# Design review: a minibinder against a TerB family protein

The target is a TerB family tellurite resistance protein from Rhodocyclales.

Target sequence: MRSYPDDSTEAVARVVSLAMLVDGGLDPAETALVARSGMIEQLGLSPDGFDRVVQDFCHDLLQCSAHWSAGRLSLSPEVVEQLLGEIHQPAQRVRLLRTMLEIVAADGRVTQAEAALLSHAMRRWGDDLEH

Starting binder sequence: HRRRRERRVSEETLREFFEDLIRFVGLFLEEFPELREEIRRYLRRGEEGSDEFFDRFTYFAFRNAFAVLDGERPREEAFEELVEYVYRR

Structure prediction before any mutation:
Amino acid sequence: MRSYPDDSTEAVARVVSLAMLVDGGLDPAETALVARSGMIEQLGLSPDGFDRVVQDFCHDLLQCSAHWSAGRLSLSPEVVEQLLGEIHQPAQRVRLLRTMLEIVAADGRVTQAEAALLSHAMRRWGDDLEH
Amino acid sequence: HRRRRERRVSEETLREFFEDLIRFVGLFLEEFPELREEIRRYLRRGEEGSDEFFDRFTYFAFRNAFAVLDGERPREEAFEELVEYVYRR
């Protein structure tokens, strides 16, 4: 799993990609939401830049033995910590949390894996606020 | 697409999510208290029946977390509303 500079557009894009992929693939409702909402642009991402990050993320998942078991993405907690740990700016963390929530709820249904990811992000970023 | 519908969040995990949200929002507002009124304005727009239906889960989650932090709603009542939204829809 490659490292991106802290708070880079690539680091942000990879967290968005994680929220879209956590339940084993792109959902049409999430894809449509992302395409029409402008949320990628609101996070400071270009469409081409986002596509490159998604491709690189999928490549890295294959390289680090992250598993697609029965069509589910399985990541170690250490990889999730790496991705969340690249985001330090409090304003960016709040924008990302809102974006992840919208993606997760795009079809009106919240999955176990999606809720667990959001909980992990809130715990990780909330721990930083305690100093 | 069909797999997402079959993997509904458990009530236990939804509760953990809600407790983590309350903690995060509380810590964030301690760090940035000037944003409290802005969040209240955001919640009022959602309460008025905005055309942003795809944002309903985000609205219910934040509204209930904020109401708990303000002491306006017991945790269990707030969680029950979130449960209703997630499982009734």

All structures and binding effects here are computed, not measured, and may be mistaken.

## 1. F24T

With F24T, the predicted association of binder and target deteriorates. Phe24, in the binder's first helix, lies against a largely hydrophobic patch formed by target Val94, Leu97, Met122, Trp125, Gly126 and Leu129. Threonine reaches only Met122, touching it and hydrogen bonding to its backbone. That bond probably cannot repay the loss of buried ring surface. The starting design remains the incumbent.

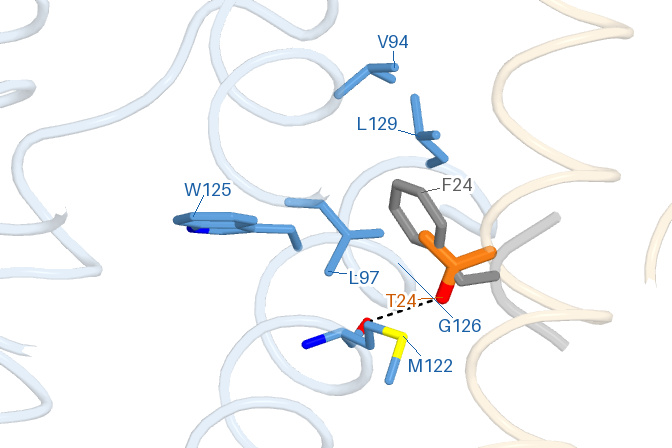
F24T amid target Val94, Leu97, Met122 and Trp125, with the old side chain gray, the new one orange and target residues blue. In every panel, a dashed line is a polar contact in that particular model; the text goes by what most predictions agree on, which may be fewer bonds.

## 2. L21P

Grafting L21P onto the incumbent greatly loosens its modelled grip on the target. Binder Leu21 rests against target Met122 from within the first helix, whereas the candidate has no reliable bound position. Proline lacks a backbone amide hydrogen and tends to kink helices, so the damage plausibly extends to neighbouring interface residues. Leucine stays.

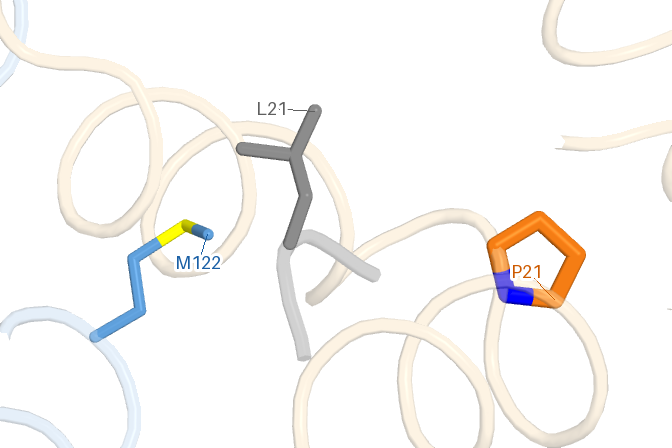
L21P beside target Met122, with the candidate laid onto the incumbent's pose.

## 3. T13K

The replacement is T13K, and predicted affinity worsens. Thr13, early in the binder's first helix, hydrogen bonds to target Gln112 and touches both it and Ala115. The candidate cannot be placed with confidence, leaving lysine's contacts unknown. A compact polar side chain may suit this close approach better than a long, charged one. The replacement is dropped.

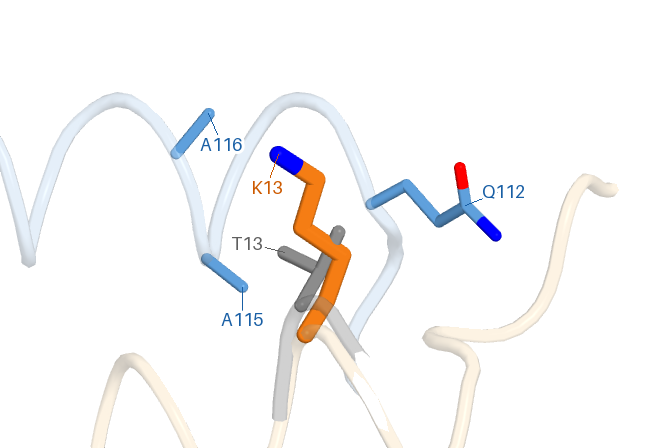
T13K near target Gln112, Ala115 and Ala116.

## 4. D20L

After D20L, the computed affinity is much lower. Asp20, in the binder's first helix, hydrogen bonds to target Ser119 and lies against Met122 and Arg123. Leucine has a similar branched shape but cannot accept that bond or complement the arginine's charge. No dependable complex emerges, and the lost polar chemistry is the likely cause. Aspartate is retained.

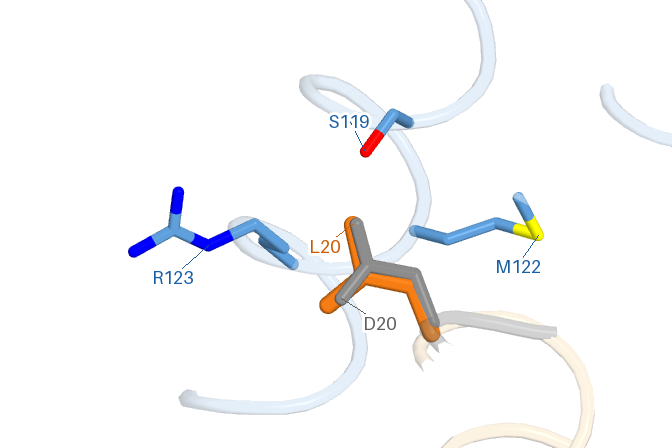
D20L laid onto the incumbent's pose, with target Ser119, Met122 and Arg123.

## 5. E6G

E6G is predicted to render the binder far more potent at binding the target. Glu6, in the binder's N-terminal loop, has no lasting target contact, while Gly6 hydrogen bonds through its backbone to target Asp23 and Arg109. Its neighbours engage too: binder Arg3 touches target Asp27 and forms a salt bridge with Glu30, and binder Arg5 pairs with target Asp23.

Glycine permits backbone angles that other residues disfavor, which may let the loop settle against the target. Removing a negative charge near an acidic surface could also help, and this candidate does not separate the two effects. It becomes the incumbent.

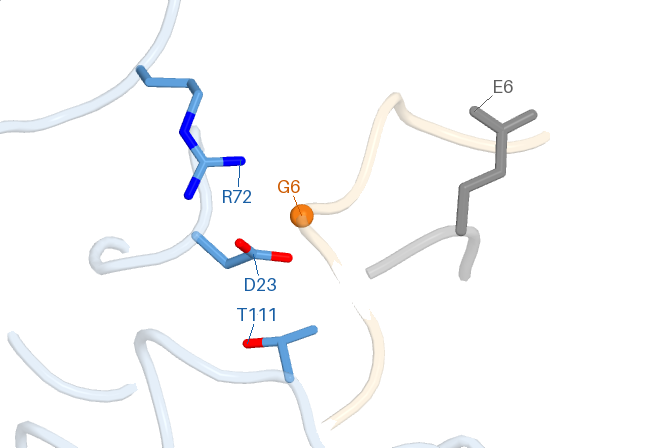
E6G near target Asp23, Arg72 and Thr111, with the earlier binder laid onto the candidate's pose.

## 6. F17Y

Predicted binding under F17Y is impaired. Phe17, in the binder's first helix, sits against target Leu101, Leu118 and Met122. Tyrosine keeps the latter two but loses Leu101, and farther away binder Arg5 gives up its salt bridges to target Asp23 and Asp107. The added hydroxyl probably fits poorly among these nonpolar side chains. The incumbent stands.

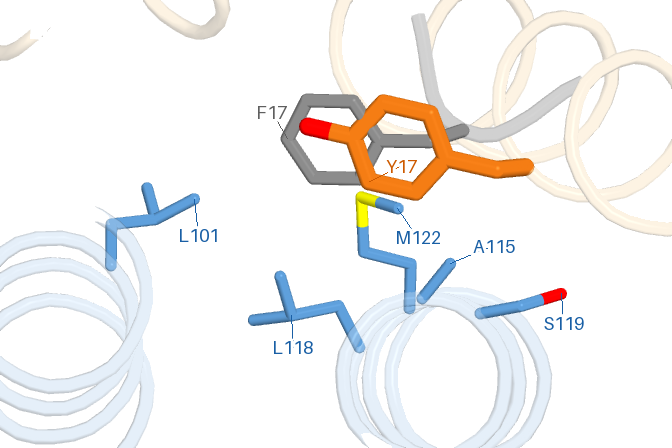
F17Y among target Leu101, Ala115, Leu118, Ser119 and Met122.

## 7. T13Y

With T13Y, the modelled association deteriorates sharply. Tyrosine still touches target Gln112 but lacks the hydrogen bond that binder Thr13 makes to it. The backbone of binder Ser10 also loses its bond to that glutamine, and binder Arg3 parts from target Asp27 and Glu30. As with lysine, a large side chain seems ill suited to the junction of loop and helix. Threonine stays.

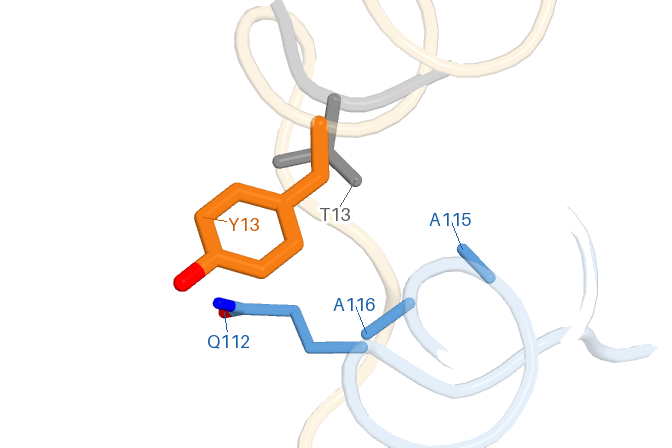
T13Y alongside target Gln112, Ala115 and Ala116.

## 8. V9I

Introducing V9I into the incumbent greatly loosens its predicted grip. Val9, in the binder's N-terminal loop, shares a backbone hydrogen bond with target Val110 and nestles against Val110 and Ala115. Isoleucine preserves all of this, so the local contacts do not explain the result. Elsewhere, binder Asp20 loses target Met122 and binder Phe57 loses target Leu101, while binder Tyr42 gains target Glu102. The extra carbon may nudge the binder out of position. Valine is kept.

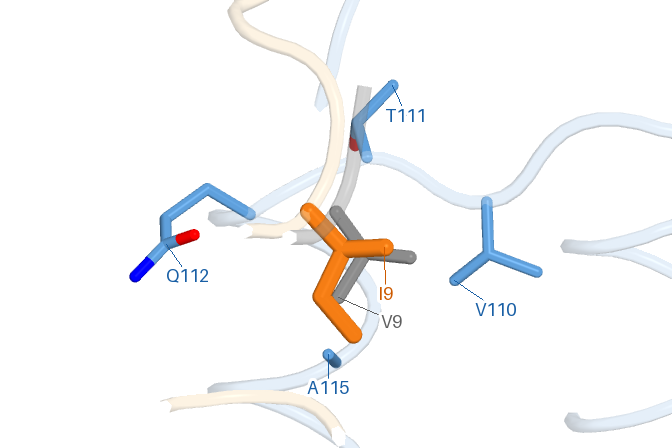
V9I beside target Val110, Thr111, Gln112 and Ala115.

## 9. D20V

This candidate carries D20V, and its computed affinity worsens greatly. In the incumbent, binder Asp20 has a salt bridge to target Arg123 as well as its hydrogen bond to Ser119. Valine can supply neither, and the candidate finds no convincing bound arrangement. Valine's weak helix preference may contribute, but the similar result with helix-friendly leucine points to the missing carboxylate. The incumbent is unchanged.

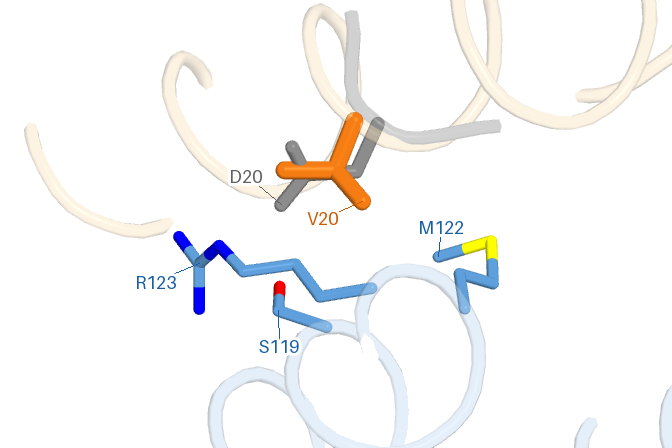
D20V facing target Ser119, Met122 and Arg123.

## 10. F62N

After F62N, the expected affinity is far lower. Phe62, in the binder's third helix, leans on target Arg98 and Leu101, whereas asparagine holds no persistent contact. The binder shifts: its Phe54 meets target Leu101 and Ala105, its Phe57 leaves Leu101, and its N-terminal loop loses contacts with target Asp23 and Asp27. The large nonpolar ring apparently helps seat this helix, and it is retained.

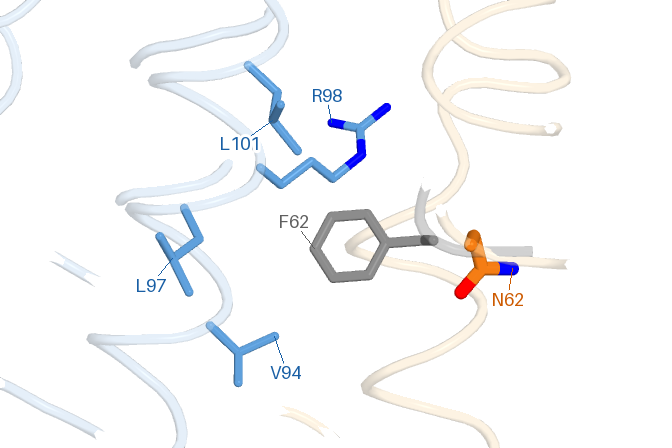
F62N near target Val94, Leu97, Arg98 and Leu101.

## 11. V9T

V9T renders the binder much less potent in predicted binding, and no trustworthy placement is found. Threonine is close to valine in shape but puts a hydroxyl where binder Val9 offers a methyl, next to nonpolar target Val110 and Ala115. Together with V9I, this suggests a site sensitive to both size and polarity. The candidate is set aside.

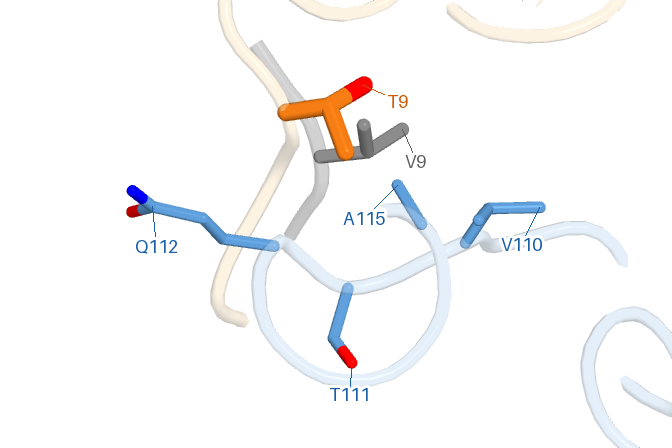
V9T with target Val110, Thr111, Gln112 and Ala115.

## 12. D20I

Modelled binding under D20I is severely impaired, and the bound geometry is uncertain. Like leucine and valine, isoleucine cannot reproduce the polar links from binder Asp20 to target Ser119 and Arg123. The shared outcome argues that this position needs polar chemistry despite its closeness to target Met122. Aspartate stays.

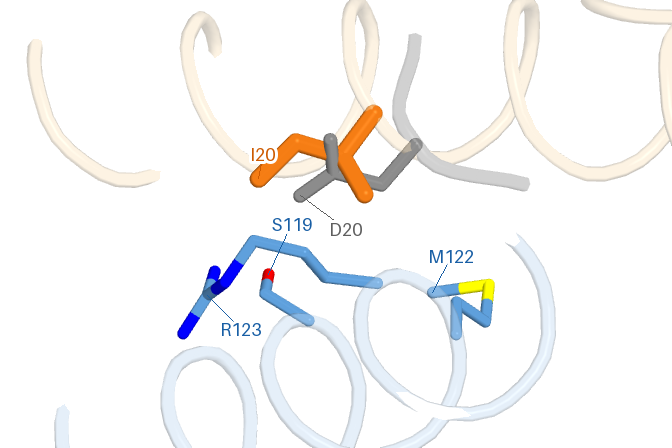
D20I next to target Ser119, Met122 and Arg123.

## 13. F62H

With F62H, the computed association deteriorates greatly. The candidate's position is too uncertain to show whether histidine keeps the contacts of binder Phe62 with target Arg98 and Leu101. Histidine is aromatic but, like asparagine, smaller and more polar than phenylalanine. A ring alone therefore seems insufficient, and hydrophobic bulk probably matters. The incumbent holds.

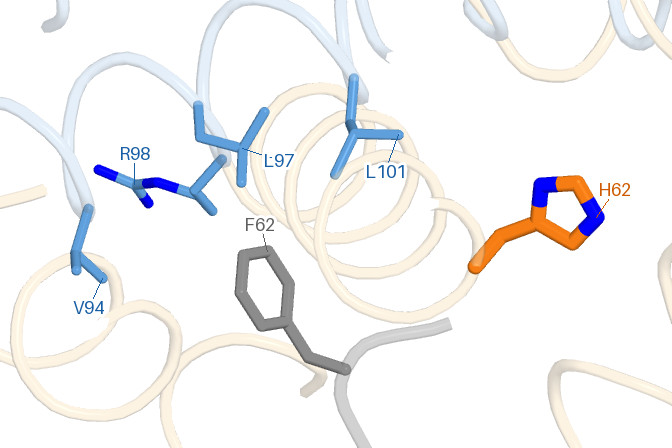
F62H laid onto the incumbent's pose, with target Val94, Leu97, Arg98 and Leu101.

## 14. L21F

Grafting L21F onto the incumbent improves its predicted grip. Binder Leu21 touches only target Met122, while phenylalanine also reaches Leu97 and Leu101. The larger ring likely fills hydrophobic space that leucine leaves open, without straining the helix as proline would.

Elsewhere, binder Phe28, Leu35 and Glu38 gain contacts with target Trp125, Pro90 and Arg95, respectively. Binder Arg3 lets go of target Asp27 and Glu30, and binder Arg5 moves clear of the like-charged target Arg109. The candidate, carrying E6G and L21F, becomes the incumbent.

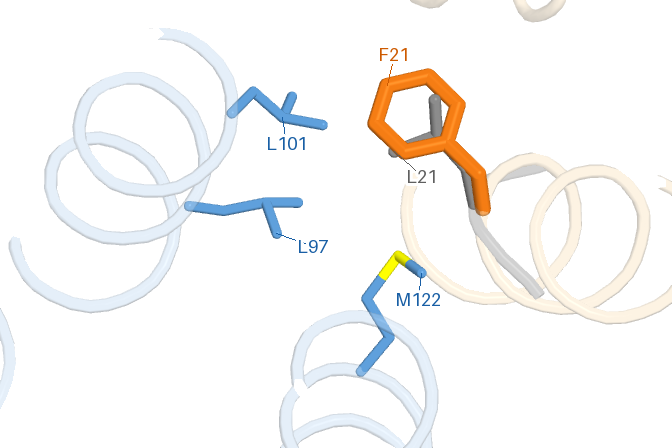
L21F beside target Leu97, Leu101 and Met122.

## 15. F53R

The replacement is F53R, and predicted affinity is roughly maintained. Phe53, in the loop before the binder's third helix, touches target Ala105 and Gly108. Arginine instead lies along target Arg36 and hydrogen bonds to its backbone, bringing two positive charges together. The gains and costs may cancel, or this position may contribute little. The replacement is not carried forward.

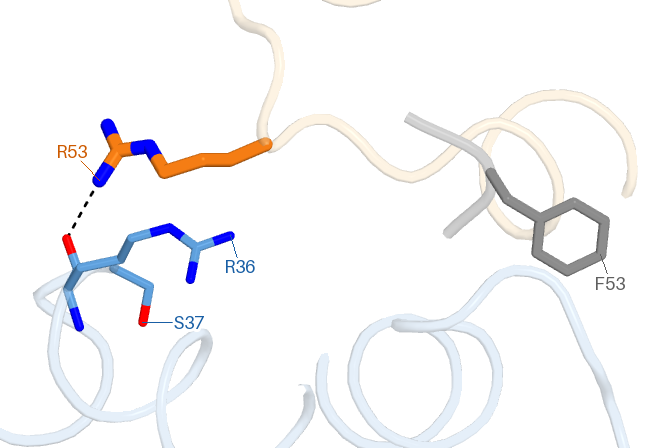
F53R near target Arg36 and Ser37, with the incumbent laid onto the candidate's pose.

## 16. F28Y

After F28Y, the modelled affinity is higher. Phe28, late in the binder's first helix, contacts target Pro90, Arg93, Val94, Trp125 and Leu129. Tyrosine keeps them all and adds hydrogen bonds to Arg93 and the backbone of Trp125. Binder Ser10 also gains a hydrogen bond to target Gln112, while binder Tyr42 loses one to target Glu102.

Unlike at binder position 17, tyrosine finds polar partners here without sacrificing packing, which probably explains the benefit. This candidate becomes the incumbent.

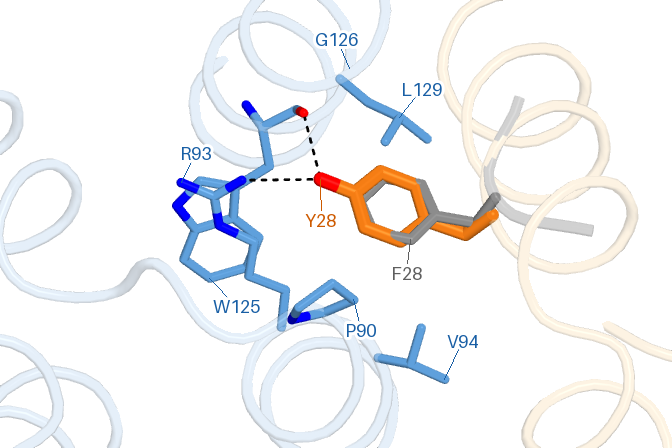
F28Y among target Pro90, Arg93, Val94, Trp125 and Leu129.

## 17. F17I

F17I is expected to make the binder less potent at binding the target. Binder Phe17 contacts target Leu101, Leu118 and Met122, and its backbone hydrogen bonds to Ser119. Isoleucine touches only target Ala115. In the loop, binder Val9 trades that alanine for target Thr111, and binder Gly6 loses its bond to target Arg109. The shorter, branched side chain seems unable to reach the hydrophobic patch. Phenylalanine stays.

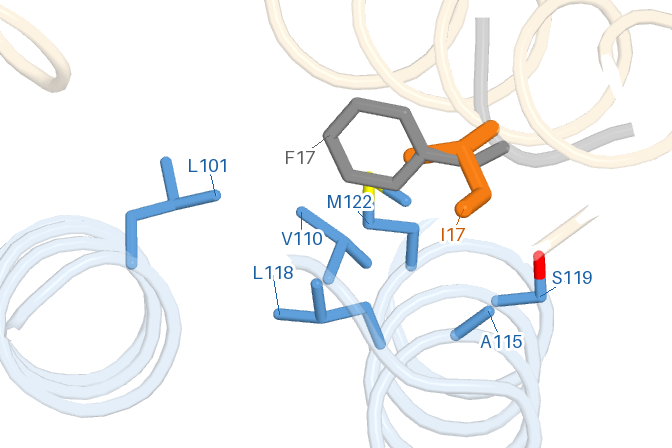
F17I amid target Leu101, Ala115, Leu118, Ser119 and Met122.

## The resulting design

The best design combines E6G, L21F and F28Y. It is predicted to bind far better than the starting design, and its interface is modelled with confidence.

Final binder sequence: HRRRRGRRVSEETLREFFEDFIRFVGLYLEEFPELREEIRRYLRRGEEGSDEFFDRFTYFAFRNAFAVLDGERPREEAFEELVEYVYRR

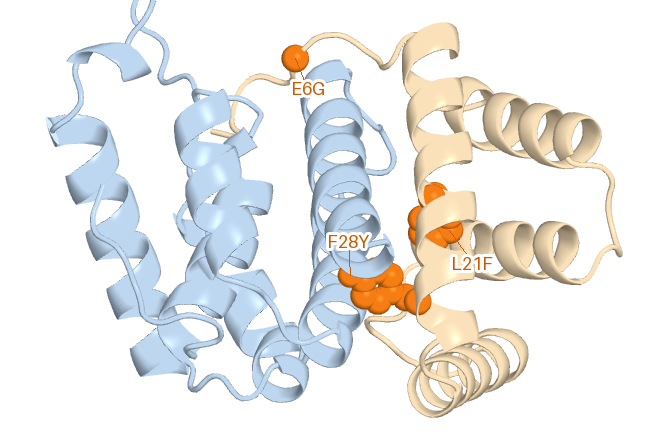
The final complex, with the target pale blue, the binder pale orange and side chains that differ from the start as orange spheres.

## What this target wants from a binder

The predictions favor a helix that presents aromatic rings to the hydrophobic surface around target Val94, Leu97, Leu101, Met122 and Trp125. Phenylalanine is the best residue tried at binder positions 17, 21 and 24, and at 62 on the third helix. Tyrosine is preferred at binder position 28, where target Arg93 and the Trp125 backbone offer hydrogen bonds.

Beside that core, they favor short polar side chains: binder Asp20 for target Ser119 and Arg123, and binder Thr13 for target Gln112. The binder's N-terminal loop does best with glycine at 6 and valine at 9, both of which bond to the target through their backbones. Binder position 53 appears more tolerant, accepting arginine about as well as phenylalanine.

Within the binder, the predictions argue against proline at 21, aliphatic residues at 20, large side chains at 13, and even small changes of size or polarity at 9. They also disfavor smaller or more polar substitutes for the rings at 17, 24 and 62.